# Editing a nanobody against a DsrE family protein

A tryptophan, the only one in our target, sits on a loop within the binding site. The target is a DsrE family protein from Sphingosinicellaceae, and the binder is a nanobody. All structures and outcomes here are model predictions, not experimental results.

Target sequence: MPGLLLIVTDTGGERFNAAMELAAATAALGRPVALLLRGPAILDLARKPVADALSTLHELGAHIAACQTAMATHHLAADQLPDGVEPLGMIAFLSGRSDWQTLLI

Starting nanobody: DVQLVESGGGLVHPGGSLRLSCAASGRDPSKPAMGWFRQAPGKDREFVAAIVKRKGKTYYADSVQGRFTISRDNDKNSVYLQMNSLKPEDTAVYYCAARPPSRRNSGGEQELYWGRGTQVTVSS

Structure prediction before any mutation:
Amino acid sequence: MPGLLLIVTDTGGERFNAAMELAAATAALGRPVALLLRGPAILDLARKPVADALSTLHELGAHIAACQTAMATHHLAADQLPDGVEPLGMIAFLSGRSDWQTLLI
Amino acid sequence: DVQLVESGGGLVHPGGSLRLSCAASGRDPSKPAMGWFRQAPGKDREFVAAIVKRKGKTYYADSVQGRFTISRDNDKNSVYLQMNSLKPEDTAVYYCAARPPSRRNSGGEQELYWGRGTQVTVSS
């Protein structure tokens, strides 16, 4: 079943808020959802608005990943990730999802 | 790993009410997001309502908004669907669904678990 795939580059502003609402609604409708935070966006994982949004997606069964390259660049270890966030490379994240609807935000 | 048992279906006249219940059990200690889908004869299964634990956030299909209320008893790991102002077009088999939260190192998104369904018939 094709799902919704989100690649998050920026967690600021209304675009991120709208994307999180879309992802949650999509997951609630029963579609698979996968989300990857990349680049500097991984530094926002502990910010309350971001953590709250990701926790909701986690409860809805979405796959949430932090880009391994970004983690290495910013010295973020796997044990520092919030519950439900998995370290993953971009290629592994995209694998098997070529027919998914993809949003870059 | 999650088993779902629905109850509360039946026959009711238009304008009437029913309350569906769904109990979740299994080995998963996390509390899944839970919801209801329905399937009328000859139609695709459609979303009805869902609820998550976090802040009790709820989601409804447009066709049931304002008439149906989903609620959750976290202690019993159960979800309920209060159906008011029932119409003949609400006639369907109602399925409880659950999706456990993703676990760390799970390798992917979680699949939906389904109950066996309960029949709701709204007829004059």

Numbering runs sequentially along each chain and follows no antibody scheme. At the start, the binder's F37, F47 and Y59 cover a target helix bearing A24, A28 and L29. CDR1 and CDR2 meet the helix bearing target E59 and L60, while CDR3 reaches across neighboring loops to that tryptophan, W100.

## P101I and L112V

Problem: In CDR3, P101 rests against target H58 and E59, and L112 against target G30. Indicate whether P101I with L112V raises, lowers, or preserves predicted binding.

Solution: The pair lowers it, so we keep the starting design. The mutant cannot be placed reliably on the target. Losing proline's rigidity or leucine's reach may be responsible, but we cannot separate the two.

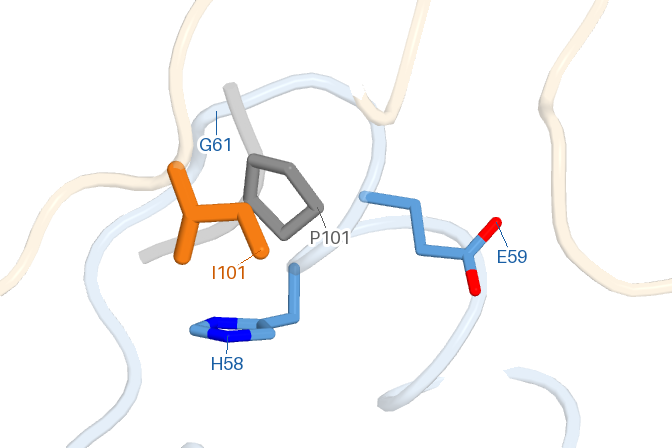
P101I near target H58, E59 and G61, with the old side chain gray, the new one orange and target residues blue. These views use one predicted model apiece and draw its polar contacts as dashes; the text counts only contacts that most of the models share.

## R54S

Problem: R54 in CDR2 forms a salt bridge with target D52, touches S55 and bonds through its backbone to E59, but lies near the target's positive K48. May I ask whether R54S is bad news for binding?

Solution: No, it is predicted to be good news, and this becomes the best design so far. Serine hydrogen-bonds to target E59 through both side chain and backbone. Binder A33 gains a backbone bond to E59 too, while binder S102 trades its bonds to target H58 for contact with H63. The new bonding and relief from charge repulsion probably outweigh the lost salt bridge.

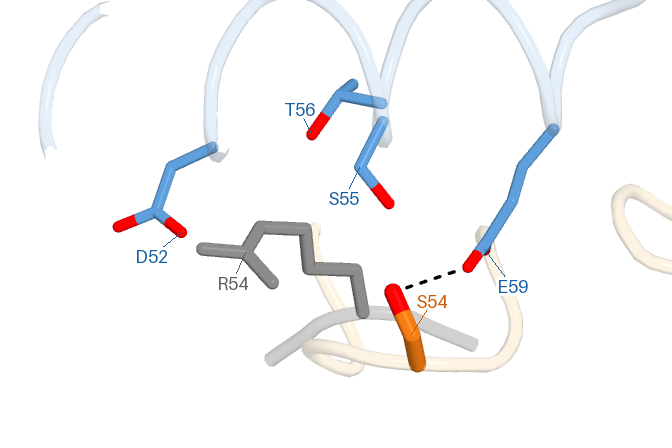
R54S beside target D52, S55, T56 and E59.

## A33R

Problem: A33 in CDR1 has that backbone bond to target E59 and nestles against target L60. True or false: the A33R mutant is predicted to bind less tightly than the best design so far.

Solution: True, and alanine stays. No dependable binding arrangement emerges. A long, charged side chain probably fits poorly where a methyl group meets leucine.

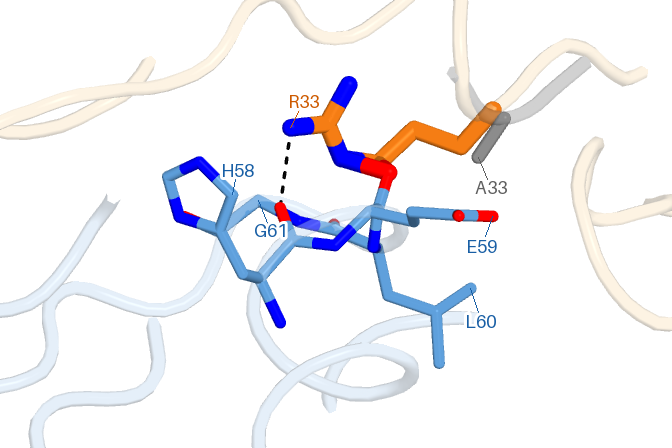
A33R with target H58, E59, L60 and G61.

## R99E

Problem: R99 in CDR3 lies against target G30 and G61 and hydrogen-bonds to the G30 backbone. How would binding shift if the binder took on R99E?

Solution: It is predicted to weaken greatly, so we drop the edit. The modelled complex is too uncertain to read. Glutamate is shorter and cannot donate a hydrogen bond to a backbone carbonyl, which may explain the loss.

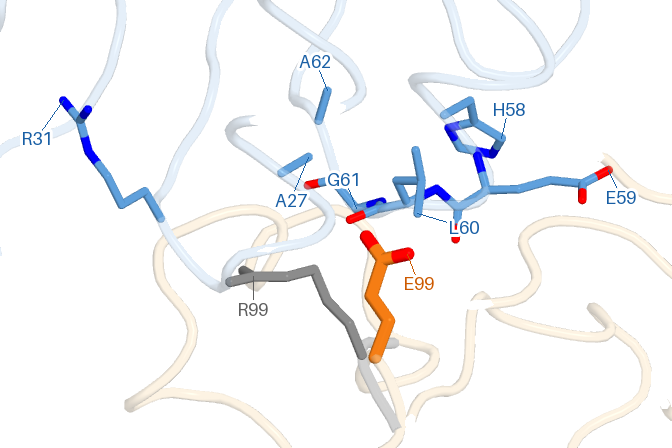
R99E, laid onto the earlier design's pose, near target A27, R31, L60 and G61.

## R99L

Problem: Now leucine replaces binder R99, with its contacts to target G30 and G61. Label the R99L mutant as gain, loss, or neutral for predicted binding.

Solution: Loss, and a large one, so it is not kept. Again there is no trustworthy placement. Leucine offers a nonpolar surface but no hydrogen bond donor, suggesting that hydrophobicity alone is insufficient here.

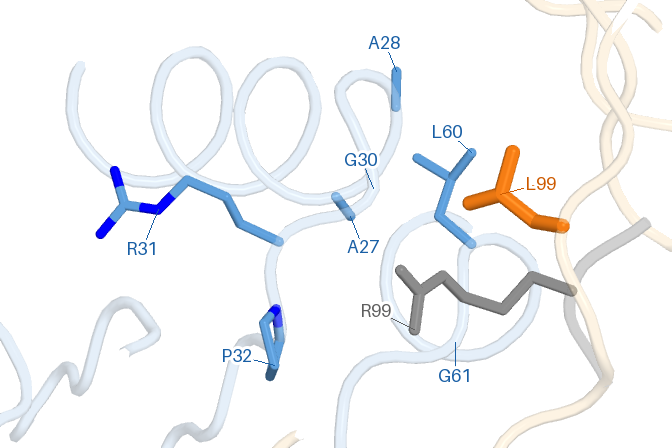
R99L among target A27, A28, G30, L60 and G61.

## G107S

Problem: G107 in CDR3 only grazes target W100. Would you expect G107S to help this binder engage the target?

Solution: No, it is predicted to hinder engagement, and glycine stays. Serine finds no lasting partner, although binder Q110 gains contact with target G61. The contacts do not explain the decline; perhaps the loop needs glycine's backbone freedom.

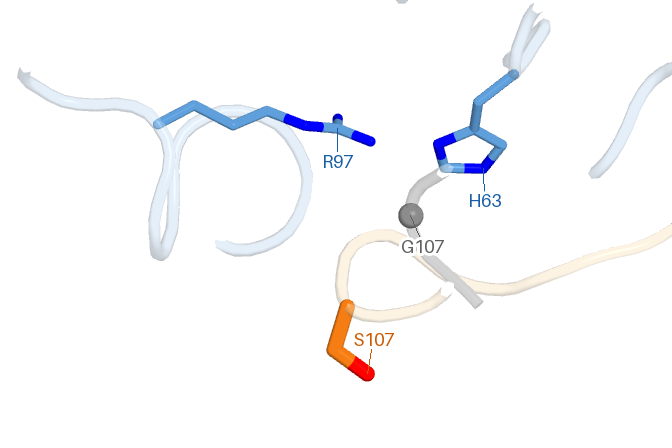
G107S with target H63 and R97.

## P32Y

Problem: The binder's P32, in CDR1, brushes target E59. Indicate whether P32Y raises, lowers, or preserves predicted binding.

Solution: It lowers it, so we keep proline. Tyrosine makes no consistent contact. Binder S102 swaps contact with target H63 for bonds to H58 and A62, and binder A33 loses its backbone bond to target E59. Proline may help by holding CDR1 in shape.

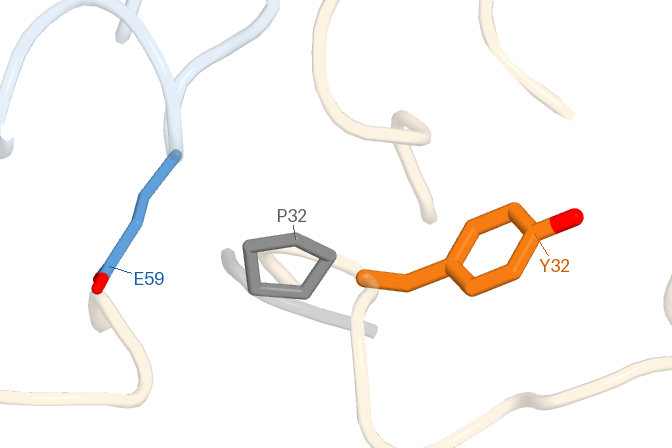
Binder P32Y beside target E59.

## R99S

Problem: Return to binder R99, which spans target G30 and G61 and bonds to the G30 backbone. Is R99S, if I may ask, bad news for binding?

Solution: Yes, the prediction is very bad news, and we discard it. The mutant has no convincing position on the target. Serine can donate a hydrogen bond, but is probably too short to reach the target backbone or fill the space.

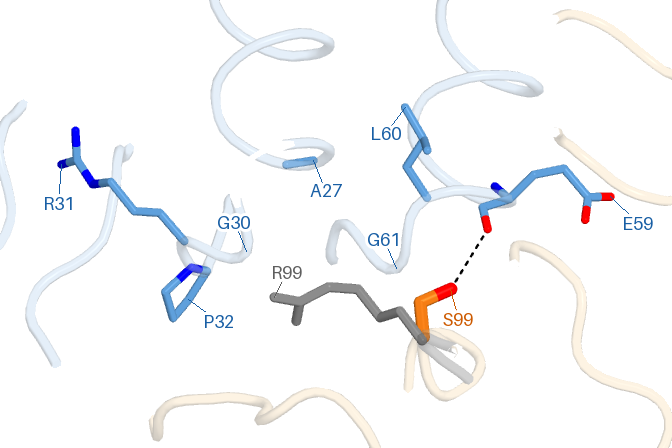
R99S near target A27, G30, L60 and G61.

## R99W

Problem: Next, tryptophan replaces the same arginine beside target G30 and G61. True or false: the R99W mutant binds less tightly than the best design so far.

Solution: False; it is predicted to bind far more tightly, and R99W joins R54S in the best design so far. Tryptophan hydrogen-bonds to the backbone of target A27 and presses against target A28 and L60, while binder L112 regains contact with target G30.

Why might arginine and tryptophan both suit this position? Each is large and carries an NH donor far from its backbone, a combination that glutamate, leucine and serine lack. Tryptophan's broad ring probably adds better packing against both helices.

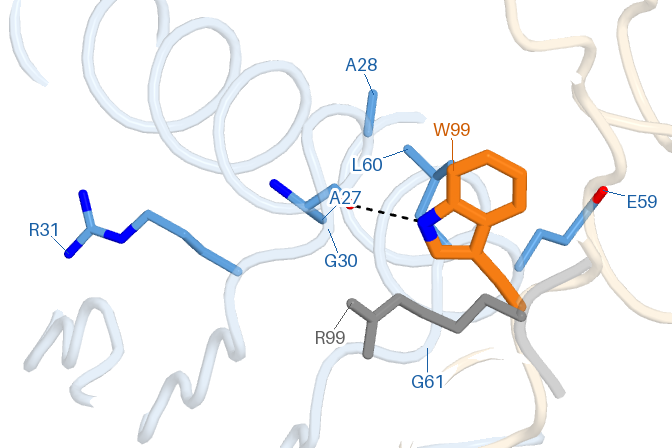
R99W among target A27, A28, G30 and L60.

## S54H and R104N

Problem: Binder S54 hydrogen-bonds to target E59. R104 in CDR3 touches target H63 and bonds to the backbones of target A92 and S95, near the positive R97. How would binding shift with S54H and R104N together?

Solution: It is predicted to stay about the same, and neither edit is kept. Histidine retains the backbone bond to target E59, loses the side-chain one, bonds to D52 and touches S55. Asparagine bonds to target H63, giving up A92 and S95 but escaping R97's charge. These trades may cancel.

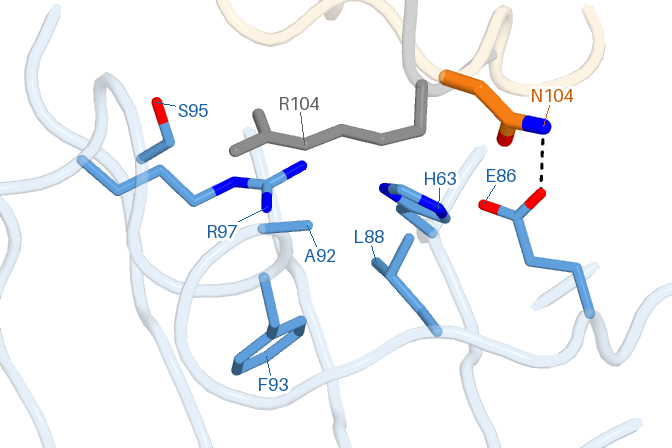
R104N with target H63, A92, S95 and R97.

## A33E

Problem: Binder A33 still sits against target L60 and shares a backbone bond with target E59. Label the A33E mutant as gain, loss, or neutral for predicted binding.

Solution: A large loss, so alanine remains. There is no reliable complex to inspect. Like arginine, glutamate probably crowds target L60, and it may also repel target E59.

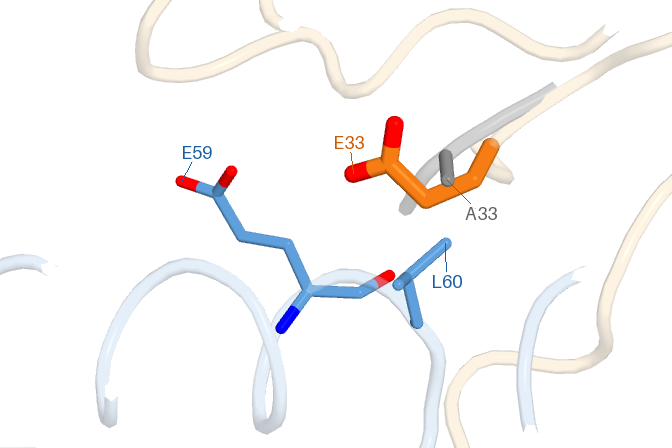
A33E beside target E59 and L60.

## S54H and R104Q

Problem: We start again with binder S54 bonded to target E59, and binder R104 contacting target H63, A92 and S95. Would you expect S54H with R104Q to help engagement?

Solution: No, predicted engagement is essentially unaffected, and we adopt neither. Histidine again reaches target D52 and S55, while glutamine lies against target H63 and E86. All three side chains at binder position 104 touch H63, which may help explain the tolerance.

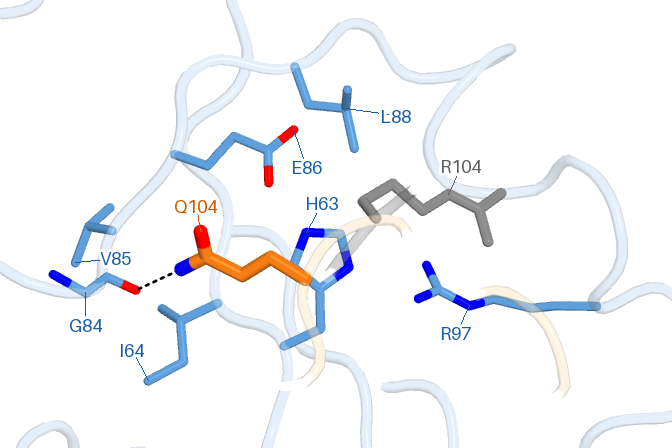
R104Q near target H63, E86, L88 and R97.

## E109D

Problem: E109 in CDR3 forms a salt bridge with target R97 and leans on target P32 and W100. Indicate whether E109D raises, lowers, or preserves predicted binding.

Solution: It roughly preserves it, and glutamate stays. The shorter aspartate loses target P32 but keeps W100 and the salt bridge, so charge seems to matter more than length.

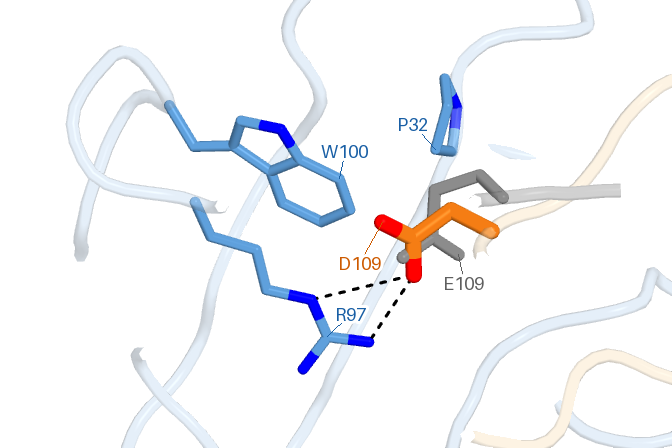
E109D with target P32, R97 and W100.

## K53R and Q110Y

Problem: K53 in CDR2 bonds through its backbone to target E59, while Q110 in CDR3 currently has no stable partner. May I ask whether K53R with Q110Y is bad news for binding?

Solution: No, it is predicted to be good news, and both edits enter the best design so far. Tyrosine settles against target P32, arginine only skims target E59, and binder S102 loses contact with target H63. Aromatic rings often stack well on proline, a plausible source of the gain, but neither edit is tested alone.

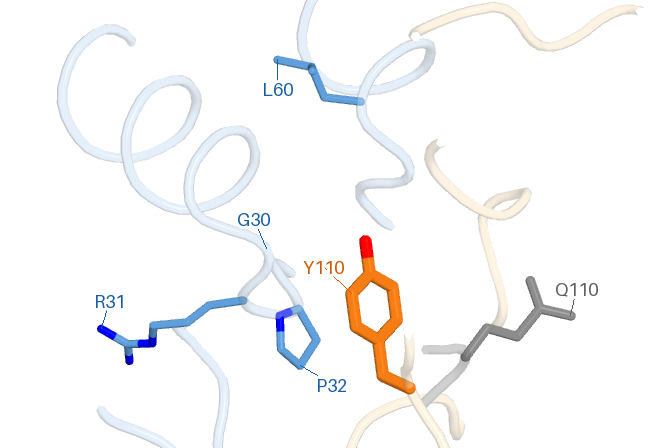
Q110Y, with the old binder laid onto the new pose, near target G30, R31, P32 and L60.

## P32Y on the updated binder

Problem: Binder P32 still has only glancing contact with target E59. True or false: with R99W, K53R and Q110Y now present, the P32Y mutant is predicted to bind less tightly than the best design so far.

Solution: True, so proline stays. Tyrosine again finds no lasting partner, although binder S102 picks up target H58. The contacts explain little, but the repeated decline supports a role for proline in loop shape.

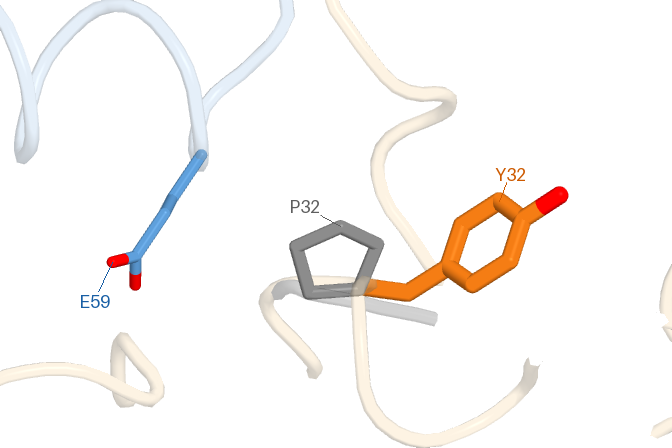
P32Y in the updated binder, near target E59.

## G56R and P101T

Problem: G56 in CDR2 has no regular contact with the target, and P101 in CDR3 just reaches target G61. How would binding shift with G56R and P101T?

Solution: It is predicted to weaken, so neither is carried forward. Neither new side chain engages the target consistently, leaving the contacts uninformative. Replacing either glycine or proline could alter a loop's preferred shape.

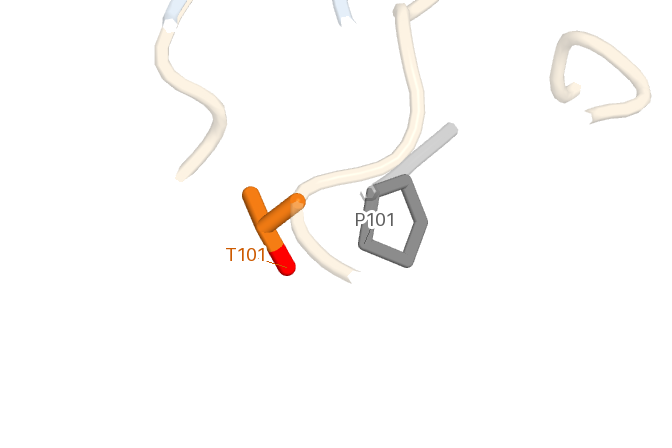
P101T, with no target residue close enough to draw.

## The resulting design

The best design overall carries K53R, R54S, R99W and Q110Y. It is predicted to bind far better than the start, and its interface is modelled with confidence.

Final nanobody: DVQLVESGGGLVHPGGSLRLSCAASGRDPSKPAMGWFRQAPGKDREFVAAIVRSKGKTYYADSVQGRFTISRDNDKNSVYLQMNSLKPEDTAVYYCAAWPPSRRNSGGEYELYWGRGTQVTVSS

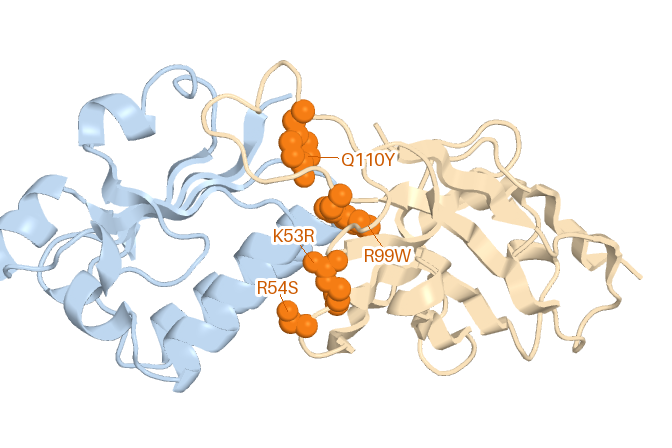
The whole final complex, with the target pale blue, the binder pale orange and side chains that differ from the start as orange spheres.

## What does this target want from a binder?

The predictions favor nonpolar cover for target A24, A28, L29 and L60, supplied by binder A33, F37, F47, V52, Y59 and W99. Binder position 99 gives the clearest lesson: it appears to need a large side chain that both packs and donates a hydrogen bond to the target backbone, with tryptophan the best of those tried.

Around this core, they favor serine over arginine at binder position 54, bonding to target E59. They also favor binder Y110 against target P32, at least alongside K53R. Binder position 109 accepts either acidic residue, and 104 accepts asparagine or glutamine when paired with S54H.

On the binder, the predictions argue against glutamate, leucine or serine at 99 and against long, charged side chains at 33. They also favor leaving the binder's P32 and G107 alone and, less certainly because those edits come in pairs, its G56, P101 and L112. A residue that hardly meets the target may still shape the loop that does.